Biochemist: Which surface does this minibinder cover? The target is a bacterial glycosyl hydrolase family 59 C-terminal lectin domain-containing protein, possibly just one domain of it.

Target sequence: MLRAALAAAALACAGLSASTAGEAVMIAIDRMSIGSPPAGFTFARTGSGAEGDWIVVADPTTKAGRAIEQRSADRTDYRFPLAIHENFSAKDLVMQIRFKPVAGRIDQAGGIVVRLADPDNHYVARANALEHNVRFYRVVAGRRQQLGTSNIRVTSNEWHILALRAEGDRFTVSYDGAALFEVKDDTFSDAGGVALWTKADSVTRFDQVTITALP

Starting binder, 68 residues: TQKERNNAIDQALDDAVEALDYTIYELKKGGLGDDHPIIVRLHALYDEHRAEHKRVEDDNHAREMAAA

Structural biologist: Two binder helices lie across arginine-rich strands and neighbouring loops, which carry the target's acidic D77 and E131. All structures and binding outcomes here are computed predictions, not measurements.

Biochemist: Call the best design so far the parent. What is the expected effect of K28T?

Structural biologist: It is expected to diminish binding greatly. K28, on the first helix, forms a salt bridge with target D77, whereas the short, neutral threonine finds no steady partner. Binder I24 and H43 also lose D77, suggesting that the lysine secures this whole patch.

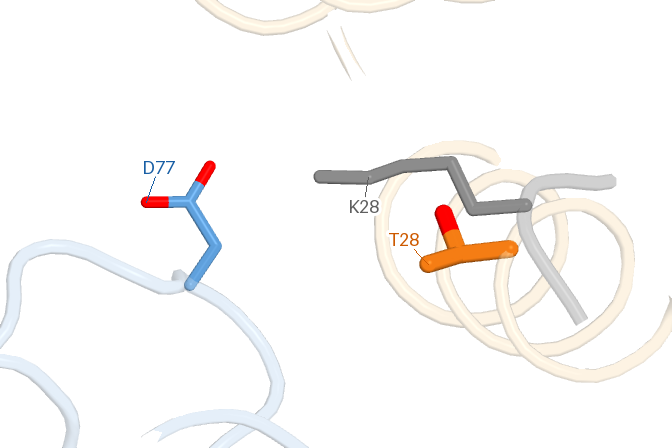
K28T beside target D77, with the old side chain gray, the new one orange and the target's residues blue. Throughout, dashed lines are the polar contacts of just the one model drawn; the discussion ignores those that don't recur across predictions.

Biochemist: Assume Q11N is introduced. Is binding predicted to drop?

Structural biologist: No, it's predicted to rise sharply, and this mutant becomes the parent. The shorter amide on the first helix hydrogen-bonds to target N151 instead of Q146. Binder D15 takes over Q146, and binder E18 gains a salt bridge to target R126, so the benefit may come from several contacts rearranging.

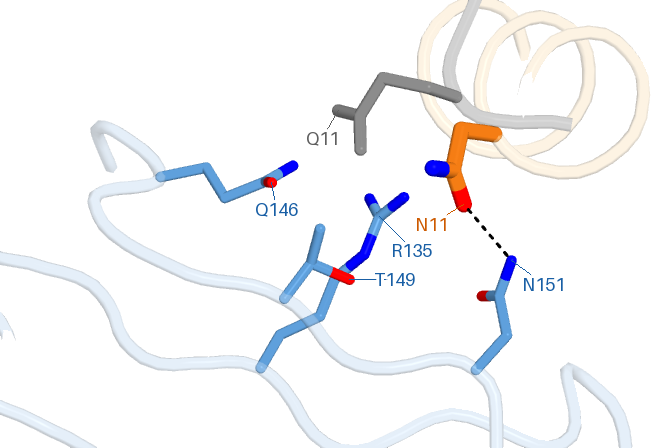
Q11N with target R135, Q146, T149 and N151.

Biochemist: Does I24V+Y25V raise, lower or preserve binding?

Structural biologist: It lowers predicted binding severely. In the parent's first helix, I24 rests against target D77, and Y25 against target G47, S48 and Y78. Valines may be too small to cover these loops, but the mutant cannot be placed reliably, and neither mutation can be singled out.

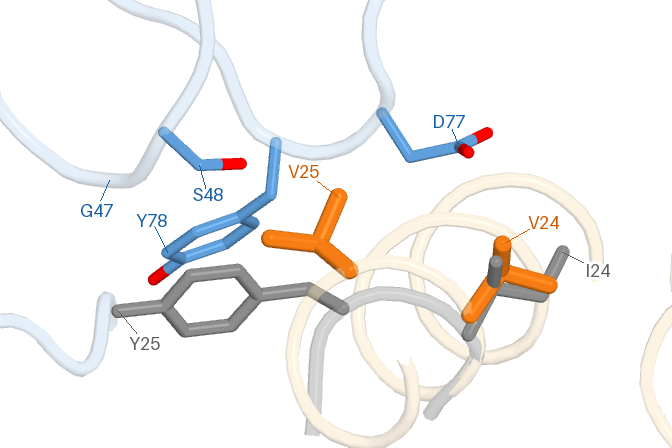
I24V+Y25V laid onto the parent's pose, with target G47, S48, D77 and Y78.

Biochemist: Is D21K+I24N a stronger binder?

Structural biologist: No, it's modelled as weaker. Binder D21 hydrogen-bonds to the backbone of target Y78 and pairs with target K199. Lysine gains a salt bridge to target D107, but loses the backbone bond and puts a positive charge beside K199. That may be the cost, though binder N24, which adds a hydrogen bond to target D77, could contribute.

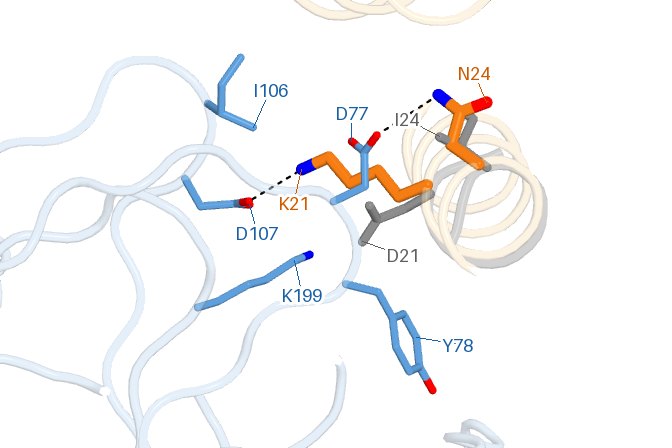
D21K+I24N with target D77, Y78, D107 and K199.

Biochemist: Does E18W+I24K reduce binding?

Structural biologist: Yes, predicted binding falls steeply, with no dependable pose. Binder E18 pairs with target R126 and R135 and hydrogen-bonds to target Y137. Tryptophan cannot replace those salt bridges, a plausible cause, although its effect is inseparable from that of the new lysine near target D77.

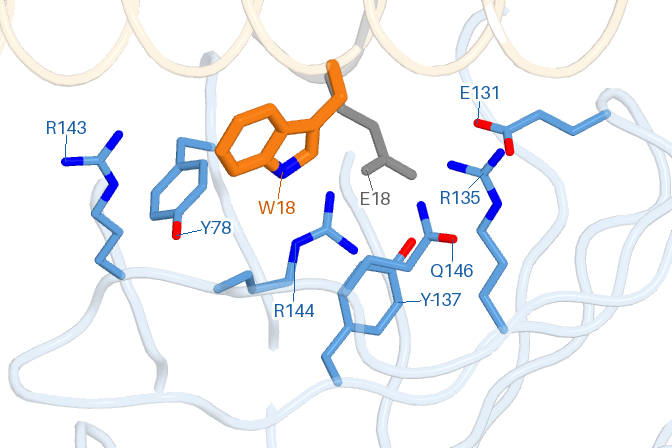
E18W laid onto the parent's pose, with target E131, R135, Y137 and R144.

Biochemist: What should Y25W do to binding?

Structural biologist: It is expected to diminish it greatly. The tyrosine lies against target G47, S48 and Y78, while the mutant has no convincing placement. I infer that the larger ring fits these loops poorly, so being aromatic is not enough.

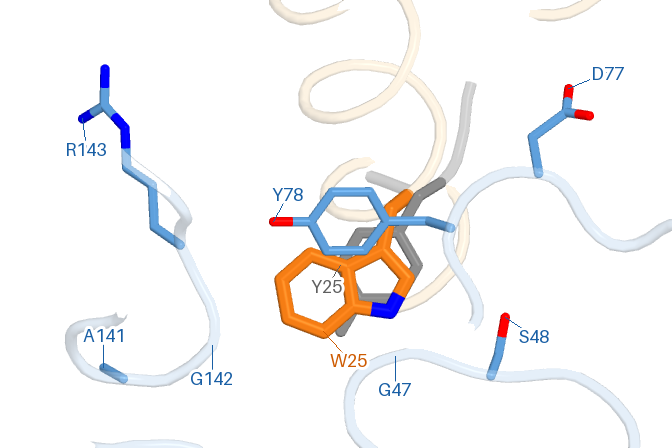
Y25W with target G47, S48, Y78 and R143.

Biochemist: With H43R+E57D, is binding predicted to drop?

Structural biologist: No, it's predicted to stay about level, so the parent stays. On the second helix, R43 replaces histidine's hydrogen bond and packing with a salt bridge to the same target residue, D77. Binder D57 still touches target H132 and adds a salt bridge to target R153. These new charge pairs bring no evident net gain.

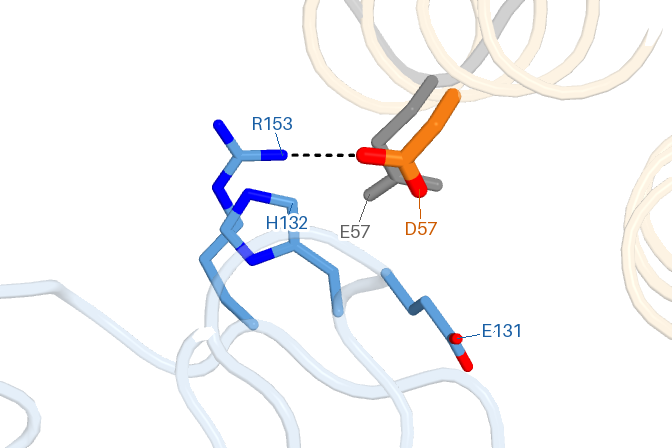
E57D with target E131, H132 and R153.

Biochemist: Does I9T+D14Q raise binding, lower it or preserve it?

Structural biologist: It raises predicted binding, and both first-helix mutations carry forward. Binder D14 holds a negative charge close to target E131. Neutral glutamine hydrogen-bonds to that glutamate and lies against target R135, so relief of repulsion seems likely. Binder position 9 has no steady contact either way, but its contribution cannot be excluded.

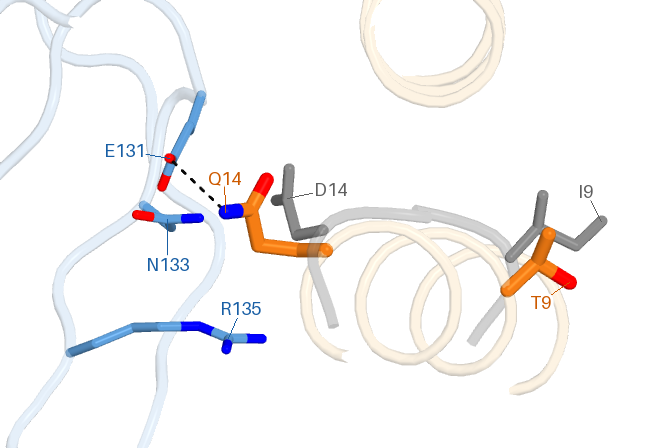
I9T+D14Q with target E131, N133 and R135.

Biochemist: Does the R50L mutant bind more strongly?

Structural biologist: No, it's predicted to be far weaker. From the second helix, R50 hydrogen-bonds to the backbone of target R105 and I106 and leans on I106. Leucine keeps none of this, presumably because it lacks arginine's reach and side-chain hydrogen-bond donors.

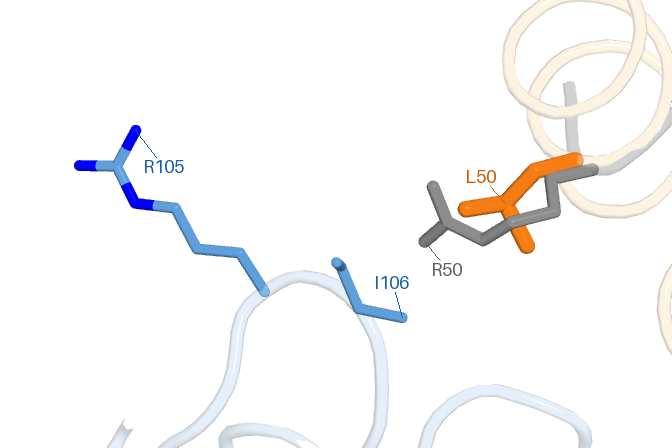
R50L with target R105 and I106.

Biochemist: Does H43R alone reduce binding?

Structural biologist: No, predicted binding holds, and the parent keeps its histidine. A salt bridge again replaces the hydrogen bond and packing at target D77. That carboxylate seems about equally well served by either partner.

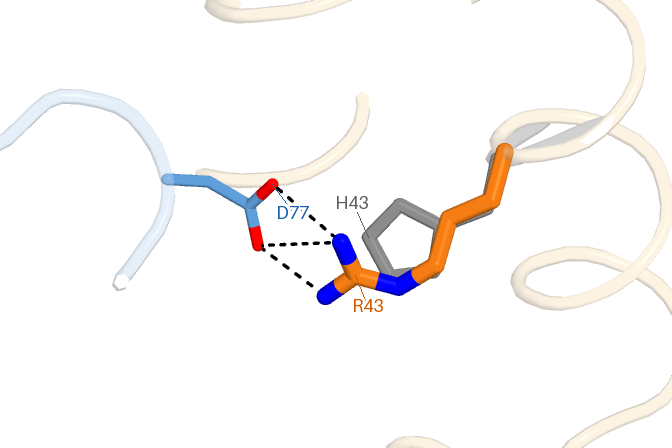
H43R with target D77.

Biochemist: What is the expected effect of D21W?

Structural biologist: Binding is expected to diminish greatly, and no reliable pose emerges. Binder D21 sits against target Y78, bonding to its backbone and pairing with target K199. Tryptophan removes the charge and probably crowds the loop. As with the lysine mutant, a small acid appears preferable, despite target D77 nearby.

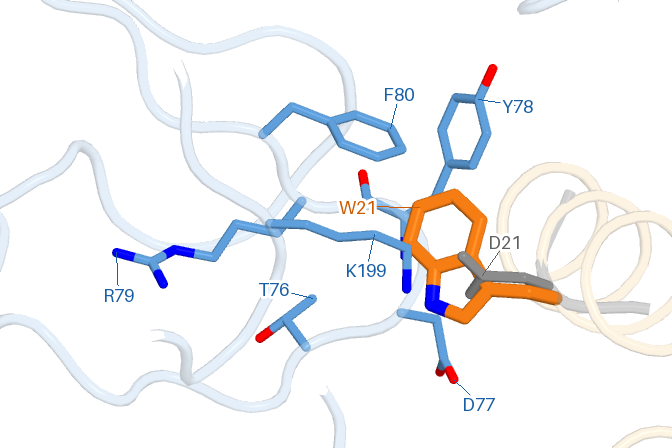
D21W laid onto the parent's pose, with target D77, Y78, F80 and K199.

Biochemist: Suppose N11S+H61E is introduced. Is binding predicted to drop?

Structural biologist: Yes, it's predicted to drop. Binder S11 keeps a hydrogen bond to target N151, and E61, on the second helix, turns packing against target R153 into a salt bridge. Binder Q14 loses its hydrogen bond to target E131, but the contacts don't clearly explain the decline.

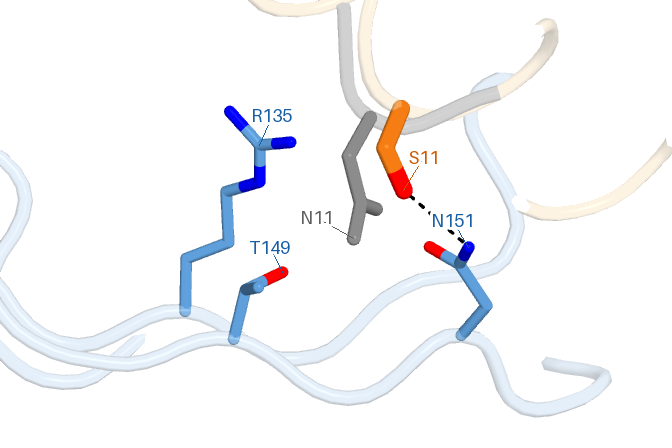
N11S with target R135, T149 and N151.

Biochemist: Does Q14M raise, lower or preserve binding?

Structural biologist: It roughly preserves predicted binding, and Q14 stays. Methionine still nestles against target E131 and R135, without the hydrogen bond. This suggests that packing there without a negative charge matters more than the bond itself.

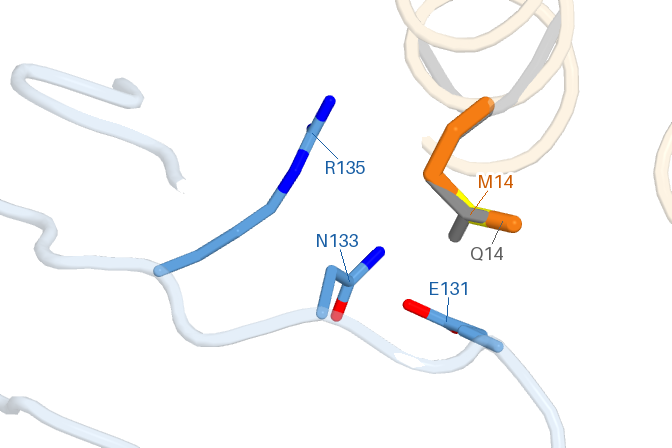
Q14M with target E131, N133 and R135.

Biochemist: Is D10H+N11Y a stronger binder?

Structural biologist: No, it's computed to be weaker. In the parent, D10 only grazes target N151 and N11 hydrogen-bonds to it. Both new rings touch and hydrogen-bond to N151, yet binder Q14 loses its packing on target E131 and shifts its bonds. The added bulk may disturb that neighbouring patch, though either mutation could be responsible.

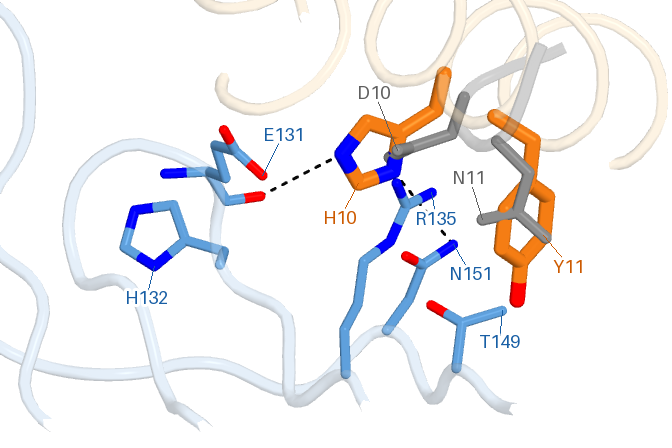
D10H+N11Y with target E131, H132, R135 and N151.

Biochemist: Does D10L+N60E reduce binding?

Structural biologist: No, it increases predicted binding, and this mutant becomes the parent. Leucine settles against target N151, which aspartate hardly reaches. Position 60, on the binder's second helix, has no lasting target contact before or after. Better packing is a reasonable inference, but neither mutation is assessed alone.

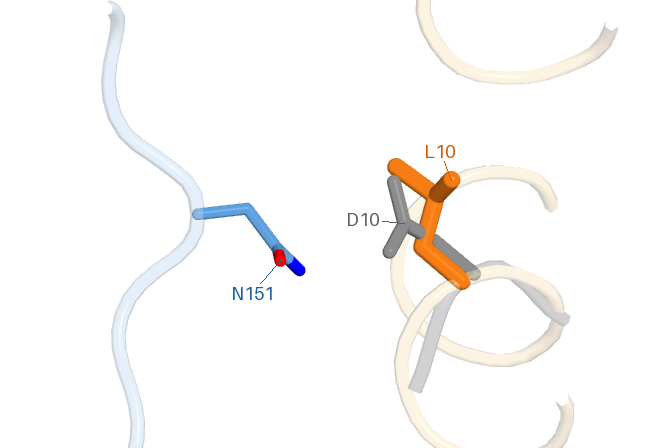
D10L with target N151.

Biochemist: What effect is expected from D15Y?

Structural biologist: It is expected to diminish binding, so D15 stays. In this parent, the first-helix aspartate forms a salt bridge with target R135, while tyrosine makes no steady contact. Losing an acid beside the arginine-rich strands probably accounts for the drop.

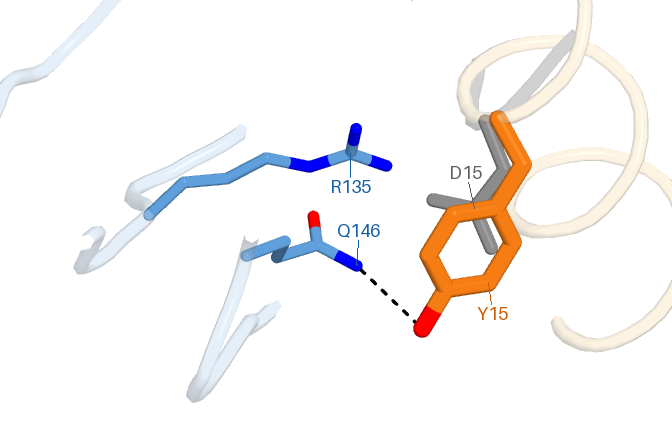
D15Y with target R135 and Q146.

Biochemist: Which design ranks best overall?

Structural biologist: The one carrying I9T+D10L+N60E together with Q11N and D14Q. It is predicted to bind far better than the start, with a confidently modelled interface.

Its sequence: TQKERNNATLNALQDAVEALDYTIYELKKGGLGDDHPIIVRLHALYDEHRAEHKRVEDDEHAREMAAA

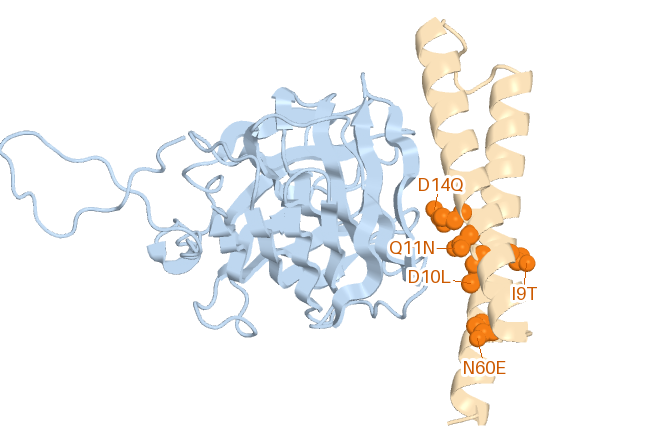
The whole final complex, with the target pale blue, the binder pale orange and side chains that differ from the start as orange spheres.

Biochemist: What does this target want from a binder?

Structural biologist: The predictions favor charges matched to each patch. On the binder's first helix, that means acidic D15 and E18 facing the target's arginines, a small acid at 21 for target Y78 and K199, and K28 reaching target D77. Binder position 14 does well with neutral glutamine or methionine beside target E131. Near target N151, they favor asparagine at binder position 11 and, less certainly, leucine at 10.

The target's loops are best served by binder Y25 against G47, S48 and Y78, and by binder R50 bonding to the backbone of R105 and I106. Binder position 43 accepts histidine or arginine. The predictions argue against tryptophan at binder positions 21 and 25, against short, uncharged replacements for K28 or R50, and against assuming that an extra salt bridge improves a design.